Side-chain changes in a nanobody modelled against a Streptomyces platensis acyl carrier protein

Target, acyl carrier protein from Streptomyces platensis: MAAVLTIDDLLRVLAECAGETAGADPSGDDAHRTFEEMGYDSLVLLETNARLKQDFGIDIPDEADGAKTPADLLTLANATTVGVA

Starting nanobody, numbered sequentially rather than by an antibody scheme: QVQLVESGGGSVQAGGSLRLSCAASGKTSDLHLMGWFRQAPGKEREGVAALIIGSDIKYYADSVKGRFTVSLDNAKNTVYLQMNSLKPEDTALYYCAAIDKDSVTTSPPLEFNYWGQGTQVTVSA

Predicted structure:
């Protein structure tokens, strides 16, 4: 089965790429905060996308350039795995 | 709860255009994603296009890129699918679907909570 990205894994990777201490226990509300509100800049997001490809095999589509929240990114990351039903 | 109602389906000749509408009602402020799926007889349902509501990010299946456009009218909570340059292989029952904000983080990925009843699109050669 192809790996499926969870919100918990995504939030962990984002925090790690931002240099934050592991062990934050994200809630669903964190998933809908903007990256700006979380203090994450474009370098964090670029590194996150690279990490998702390397560690999870997920190719983030170009549409993700508009992502404002972790939920946006989660949706787009999993879009390529949901097209087969 | 959210209810989705599709309209705008019909019959056209190849090369023609149709615009589908999906009106959402109920707790629409809870929605994260709205999209269009289609299913032809004897085939699996497939995603066609989707729009993330808060960010207005649009995603299209490769088979429809350049021909179909999804858009949102925020004031009416209505998502449109403009279908141009239609081909016979676009013939299908088209469904509107949506995911709310709670489900996008707690359910299996991209498992849509809300479905319309569908509107038929028929494209003759």
């Amino acid at each position: 089965m192809a790996a499926v990205l969870t919100i918990d894994d995504l939030l962990r990777v984002l925090a790690e790429c931002a240099g934050e201490t592991a062990g934050a226990d994200p809630s669903g509300d964190d998933a809908h905060r903007t990256f700006e509100e979380m203090g994450y800049d474009s370098l964090v997001l670029l590194e996150t996308n690279a990490r998702l490809k390397q560690d999870f095999g997920i190719d983030i589509p170009d549409e993700a350039d508009g992502a404002k929240t972790p939920a946006d990114l989660l949706t787009l990351a999993n879009a390529t795995t949901v097209g087969v039903a | 709860q959210v209810q989705l109602v599709e309209s705008g389906g019909g019959s056209v000749q190849a090369g023609g255009s149709l615009r589908l509408s999906c009106a959402a009602s109920g707790k629409t402020s809870d929605l994260h994603l709205m999209g269009w799926f289609r299913q032809a007889p004897g085939k699996e349902r497939e995603g066609v296009a989707a729009l993330i509501i808060g960010s207005d990010i649009k995603y299209y299946a490769d088979s429809v890129k350049g021909r179909f456009t999804v858009s949102l009218d925020n004031a009416k909570n209505t998502v449109y699918l403009q279908m141009n340059s239609l081909k016979p292989e676009d013939t299908a029952l088209y469904y509107c679907a949506a995911i709310d904000k709670d489900s996008v983080t707690t359910s299996p990925p991209l498992e849509f909570n809300y479905w319309g009843q569908g509107t038929q699109v028929t494209v003759s050669a």

All structures and binding outcomes here were computed, and none was measured.

Step 1 introduced K58P into CDR2 of the binder, where the lysine only grazed target E63. Against the starting design, K58P likely won on binding, and it became the running best. Proline also only grazed E63, but the neighbouring binder Y59 gained packing on target L76 and T80. A stiffer backbone may have positioned that tyrosine better.

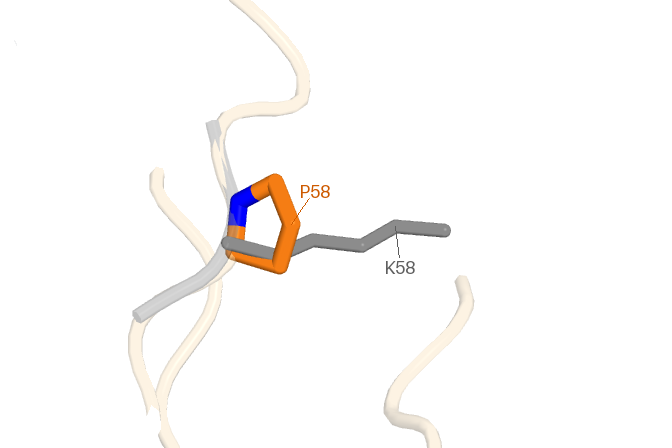
K58P, with no target residue near enough to draw; close-ups show old side chains in gray, new ones in orange and target residues in blue. Here and below, any dashes link polar atoms that lie close in one sampled model; only those that persist from model to model count as bonds in the text.

Step 2 made I57A in CDR2, where isoleucine lay against target E63, G66, A67, D72 and L76. Built from the running best, this variant was predicted to be much the weaker binder and was dropped. Alanine reached only G66, and binder Y59 lost E63, L76 and T80. The isoleucine probably both filled this surface and steadied its neighbour.

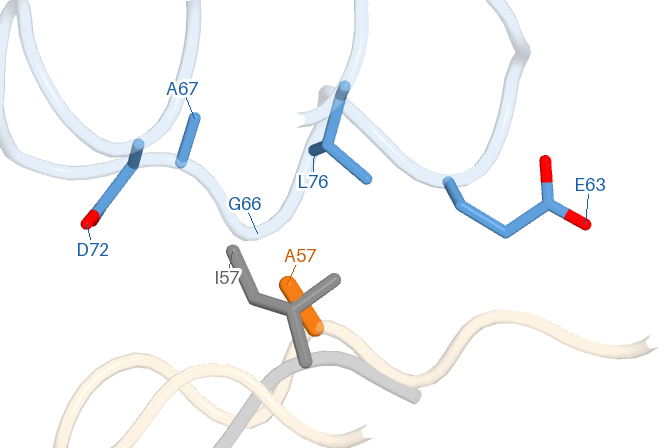
I57A with target E63, G66, A67, D72 and L76.

Step 3 combined Y59S+K101Y. Binder Y59 covered target P61, E63, L76, A79, T80 and A85, while K101 in CDR3 packed on target H32 and hydrogen-bonded to it through the backbone. The modelled complex bound less tightly than the running best, which was retained. Serine made no lasting contact, and Y101 kept the packing without the bond. Either loss could have contributed.

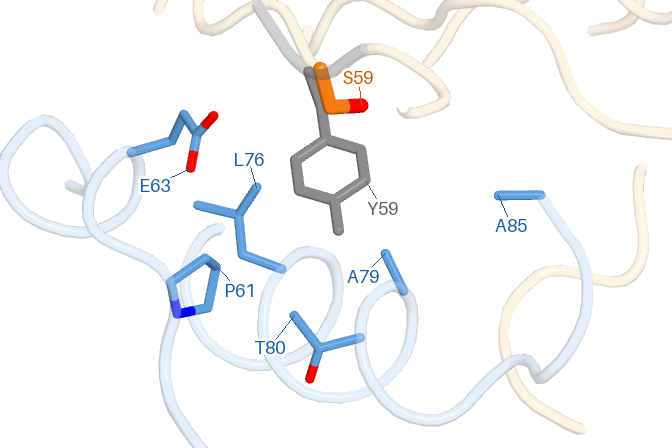
Y59S with target P61, E63, L76, A79, T80 and A85.

Step 4 combined I57G+P58L+L110F. Binder I57 occupied its patch around target G66 and L76, P58 skimmed E63, and L110 in CDR3 rested on N78 and A79. Against the running best, the combination likely lost heavily on binding and was discarded. No reliable pose emerged. Removing the isoleucine side chain was a plausible cause, given step 2, but the changes were not separated.

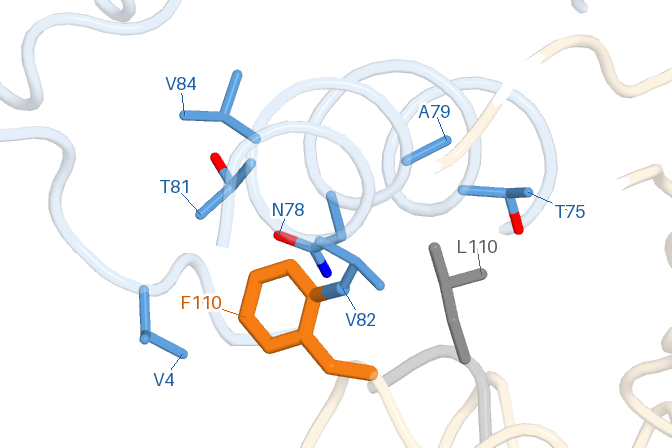
L110F with target V4, T75, N78, A79, T81, V82 and V84.

Step 5 made S55K in CDR2, replacing a serine hydrogen-bonded to target D72. The variant was computed to be a far weaker binder and was not kept. Lysine formed a salt bridge with D72 and packed on target K68, but binder I57 lost A67 and D72, and Y59 lost E63. The longer side chain may have displaced the loop, at a cost the charge pair could not repay.

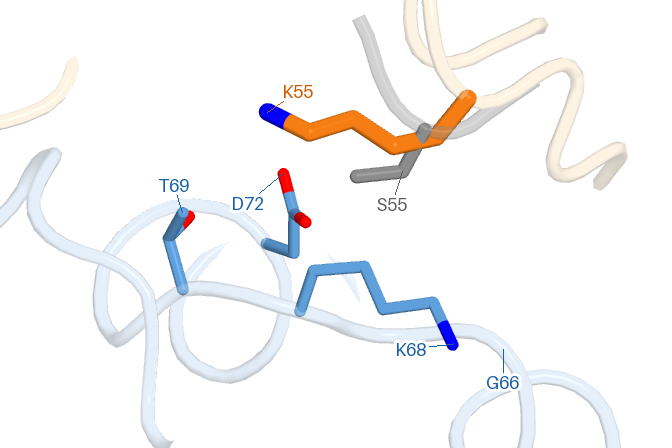
S55K with target G66, K68, T69 and D72.

Step 6 introduced D102E+T105Y+S107N in CDR3. Binder T105 touched target I7, whereas D102 and S107 had no stable contacts. The complex was predicted to bind more tightly than the running best, and all three changes were carried forward. Y105 packed on target G28, A31 and H32 and hydrogen-bonded to the G28 backbone. E102 remained free and N107 brushed T6. Binder V104 gained target H32, and P109 and L110 shifted onto L74. The tyrosine's reach offered a possible explanation, although it was not tested alone.

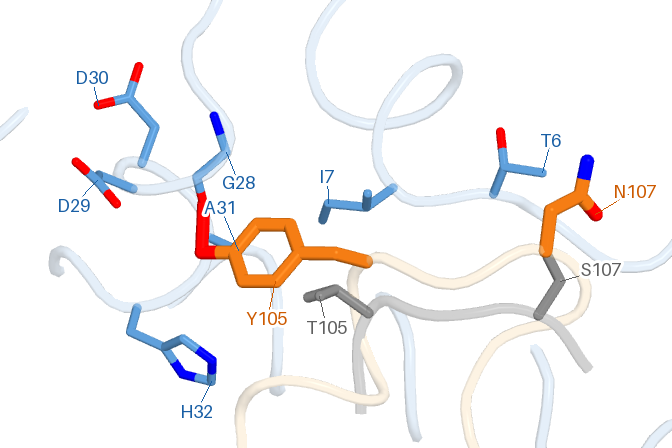
T105Y and S107N with target T6, I7, G28, D29, D30, A31 and H32.

Step 7 paired I52F+S55Y in CDR2. Binder I52 sat on target D72, T75 and L76, and S55 hydrogen-bonded to D72. The pair likely lost to the running best by a wide margin and was set aside. The complex could not be modelled with confidence, perhaps because two aromatic rings crowded a site that had held smaller side chains.

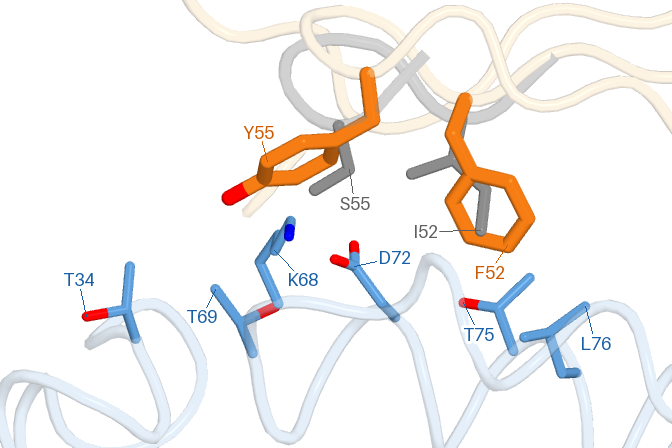
I52F and S55Y with target T34, K68, T69, D72, T75 and L76.

Step 8 combined I57L+Y105F+L110M. Binder I57 held its CDR2 patch, Y105 bonded to the target G28 backbone, and L110 lay on L74, T75 and N78. The variant was predicted to be far weaker than the running best and was abandoned. L57 lost E63 and D72, F105 still packed but lacked the bonding hydroxyl, and M110 touched only T75 and V82. Even conservative replacements apparently disturbed the fit, though their separate costs were unknown.

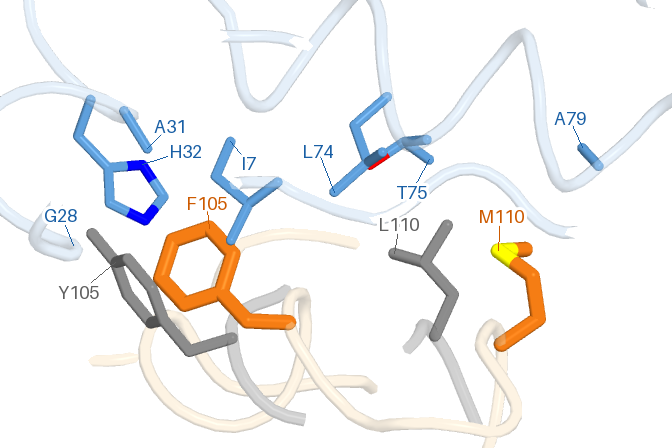
Y105F and L110M with target I7, G28, A31, H32, L74, T75 and A79.

Step 9 paired I52T+N107L. Binder I52 packed on target D72, T75 and L76, and N107 lightly touched T6. The modelled complex bound less tightly than the running best, which stood. Threonine lost L76 and scarcely reached D72 and T75, while L107 found no steady partner. Reduced nonpolar packing at position 52 may have outweighed a new hydrogen bond from binder H32 to the target A71 backbone.

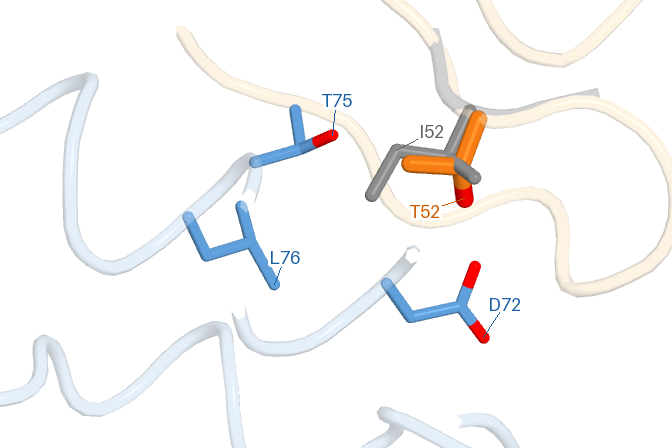
I52T with target D72, T75 and L76.

Step 10 made T106N at a CDR3 position with no persistent target contact. Against the running best, T106N likely tied on binding, and it was not adopted. Asparagine made no lasting contact either, consistent with a position contributing little, although binder L110 traded target N78 for V82 and Y105 lost target H32.

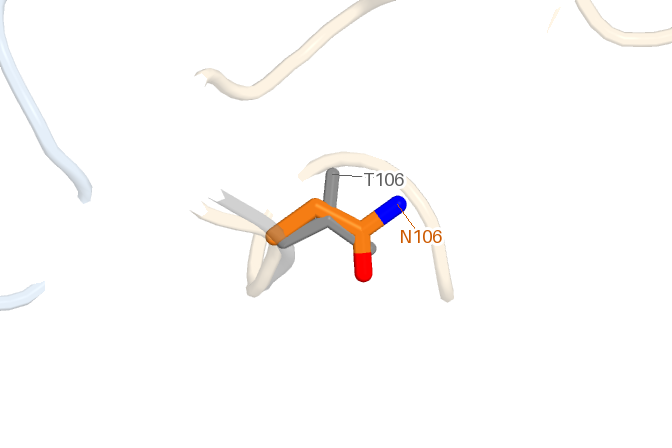
T106N, with no target residue near enough to draw.

Step 11 paired L33Y+P109A. Binder L33 in CDR1 touched target T75, and P109 in CDR3 packed on V4 and L74. The variant was computed to be the weaker binder and was dropped. Y33 still touched T75, but alanine had no stable contact, and binder I57 and Y59 lost part of their packing. Removing the proline ring may have cost both nonpolar contact and loop rigidity.

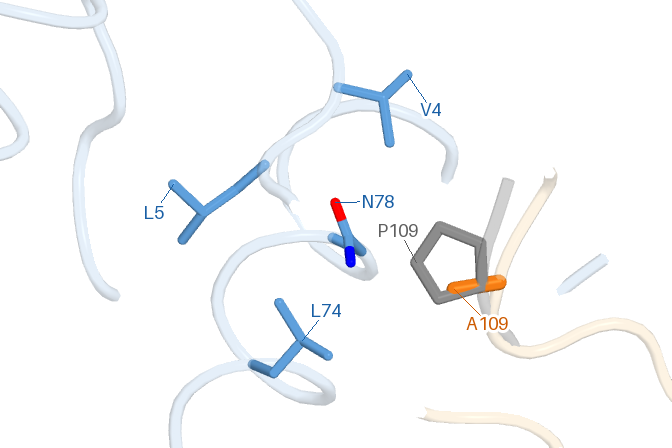
P109A with target V4, L5, L74 and N78.

Step 12 paired Y59R+L110F. Binder Y59 spanned target P61, E63, L76, A79 and A85, and L110 contacted L74, T75 and N78. The complex was expected to bind less tightly than the running best, and neither change was kept. Arginine formed a salt bridge with E63 but otherwise packed only on L76. F110 kept the leucine's partners and added V82. The charge pair may have been a poor exchange for the tyrosine's broad coverage.

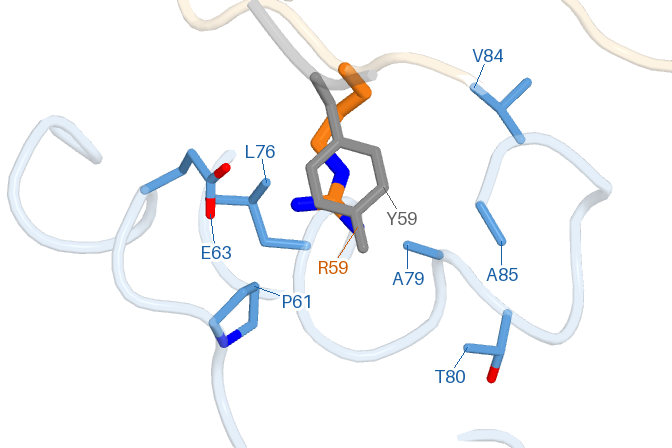
Y59R with target P61, E63, L76, A79, T80, V84 and A85.

Step 13 made P109M alone, replacing the proline on target V4 and L74. Against the running best, P109M likely lost on binding, so proline stayed. Methionine retained V4 but not L74, and binder F112 lost target V84. Together with step 11, this suggested that the compact, rigid ring mattered more than side-chain length.

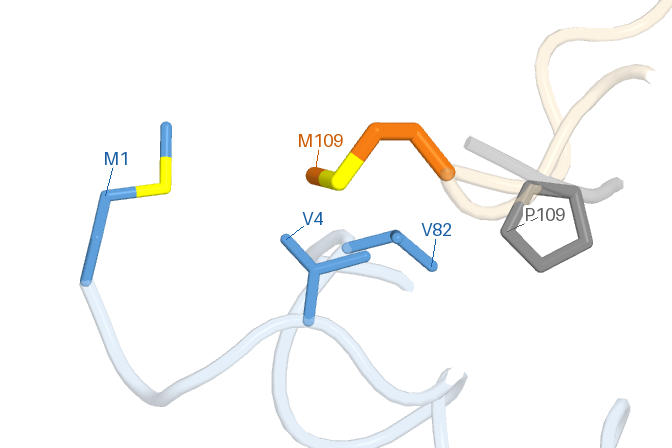
P109M with target M1, V4 and V82, the old binder laid onto the new pose.

Step 14 paired Y105W+L110Y. Binder Y105 packed on target G28, A31 and H32 and bonded to the G28 backbone, while L110 lay on L74, T75 and N78. The variant was predicted to be a much weaker binder and was discarded. Tryptophan lost G28. Y110 gained hydrogen bonds to N78 and the L5 backbone but left T75, and binder V104 and P109 lost target H32 and L74, respectively. The larger rings may have unseated CDR3.

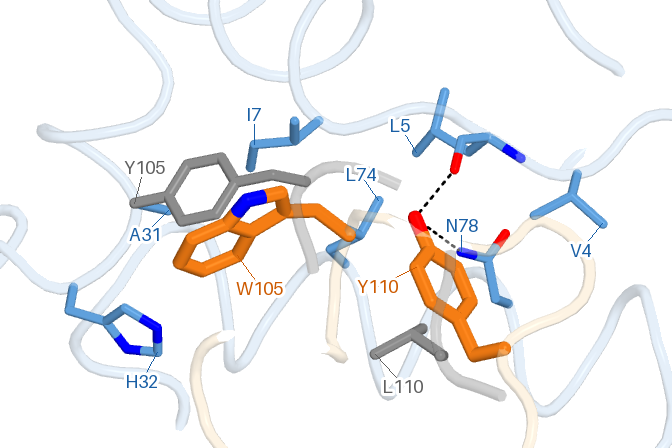
Y105W and L110Y with target V4, L5, I7, A31, H32, L74 and N78.

Step 15 made H32M in the binder's CDR1, where histidine packed on target A71 and hydrogen-bonded to T75. The modelled complex bound less tightly than the running best, and histidine was retained. Methionine kept A71, but its side chain could not replace the bond to T75, a likely reason for the decline.

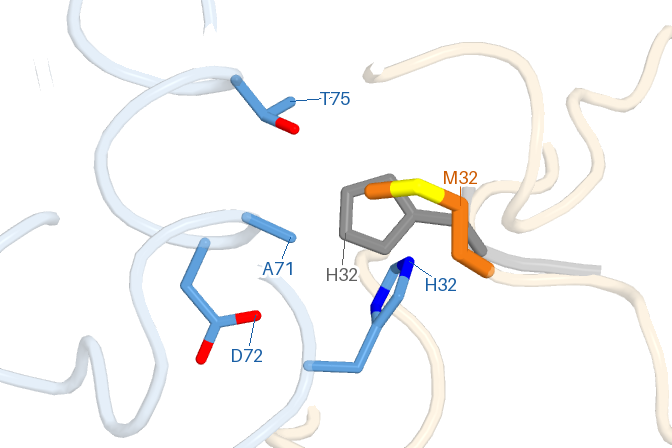
Binder H32M with target H32, A71, D72 and T75.

Step 16 combined I52Y+I57V+Y59M, changing CDR2 residues that all packed on target L76 and together covered E63, G66, D72, T75 and A79. Against the running best, the combination likely lost by a large margin and went no further. Y52 kept its partners and added a hydrogen bond to the L76 backbone, but V57 reached only G66, and M59 only L76 and V84. Thinner packing at positions 57 and 59 probably outweighed the new bond.

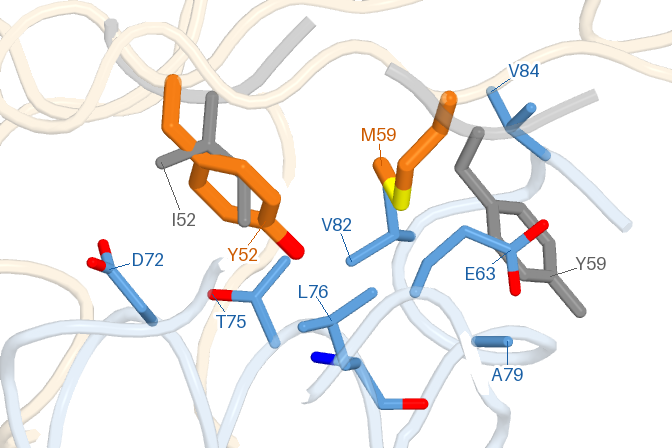
I52Y and Y59M with target E63, D72, T75, L76, A79, V82 and V84.

Step 17 paired I99L+F112W in CDR3. Binder I99 had no steady contact, and F112 packed on target V84. The variant was predicted to be the stronger binder and became the running best. L99 also lacked steady contact, whereas W112 packed on V82 and hydrogen-bonded to its backbone. Binder L110 gained V82, and Y59 gained T75 and V84 while losing P61. The indole, which has a donor that phenylalanine lacks, may have secured the target's C-terminal tail, but an indirect effect of I99L could not be excluded.

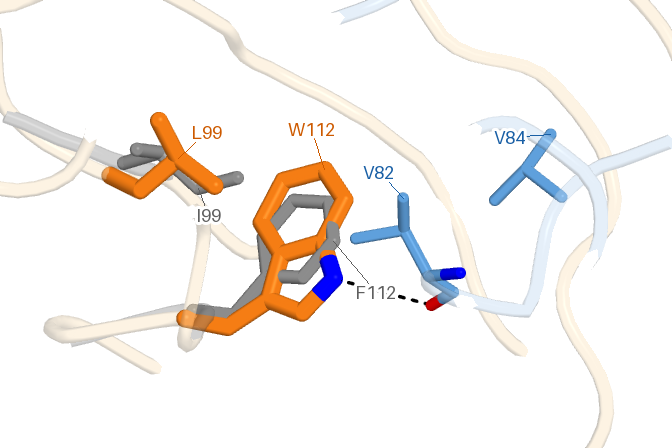
I99L and F112W with target V82 and V84.

Step 18 combined I57V+K101E+N107R. Binder I57 contacted target E63, G66 and D72, K101 packed on and bonded to target H32, and N107 grazed T6. The complex was computed to bind far less tightly than the running best, which was retained. No dependable pose was obtained. Shortening residue 57, or adding negative charge near an acidic target, could have contributed.

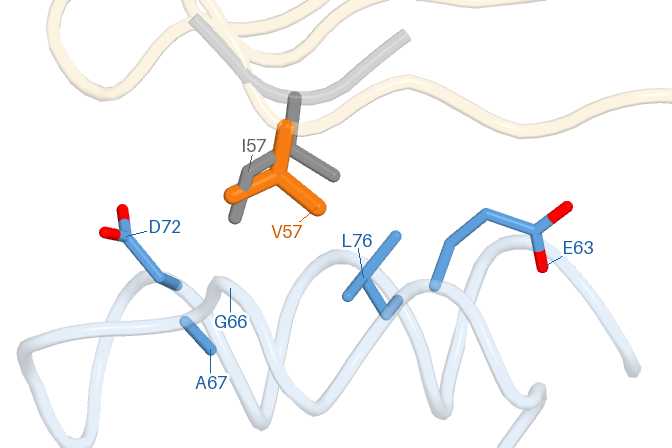
I57V with target E63, G66, A67, D72 and L76.

Step 19 paired K101P+N107S, again replacing the binder residues at target H32 and T6. Against the running best, the pair likely lost heavily and was not kept. Proline preserved both the packing and the backbone bond to target H32, and serine made no lasting contact, so local contacts explained little. Farther away, binder P109 lost target V4, and framework residues F37 and G47 lost V84 and G83, suggesting a wider shift.

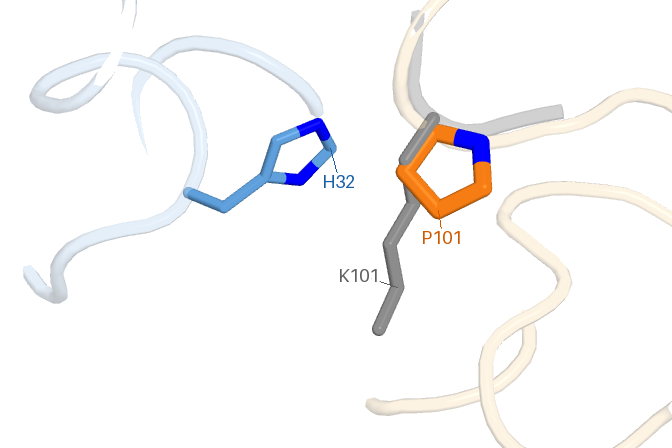
K101P with target H32.

The best design overall came from step 17. It carried K58P+I99L+D102E+T105Y+S107N+F112W and was predicted to bind far better than the start, with a confidently modelled interface.

Final nanobody: QVQLVESGGGSVQAGGSLRLSCAASGKTSDLHLMGWFRQAPGKEREGVAALIIGSDIPYYADSVKGRFTVSLDNAKNTVYLQMNSLKPEDTALYYCAALDKESVYTNPPLEWNYWGQGTQVTVSA

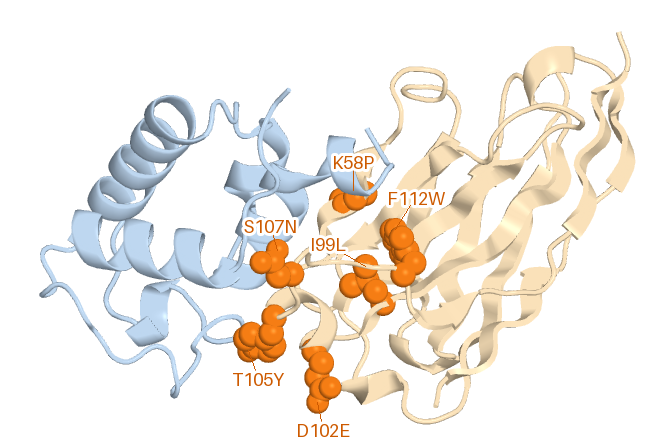
The final complex, with the target pale blue, the binder pale orange and side chains that differ from the start shown as orange spheres.

Overall, the predictions favored close packing around the target helix bearing D72, L74, T75 and L76. In CDR2 this meant isoleucine at 52 and 57, a small hydrogen-bonding serine at 55 facing D72, and a broad tyrosine at 59 next to proline at 58. In CDR1 they favored histidine at 32 for its bond to target T75. In CDR3 the preferred set was K101 and Y105 at target H32, proline at 109 on V4 and L74, leucine at 110, and tryptophan at 112 bonding to the V82 backbone. Binder F37, G47 and A50 also met the target's tail at G83 and V84. The preferences at 52, 59, 101, 105, 110 and 112 rested on combined changes and were less certain.

The predictions argued against shrinking or reshaping binder I57, enlarging S55, replacing P109, and trading established packing for salt bridges to target D72 or E63. Added hydrogen bonds did not rescue designs that lost packing elsewhere.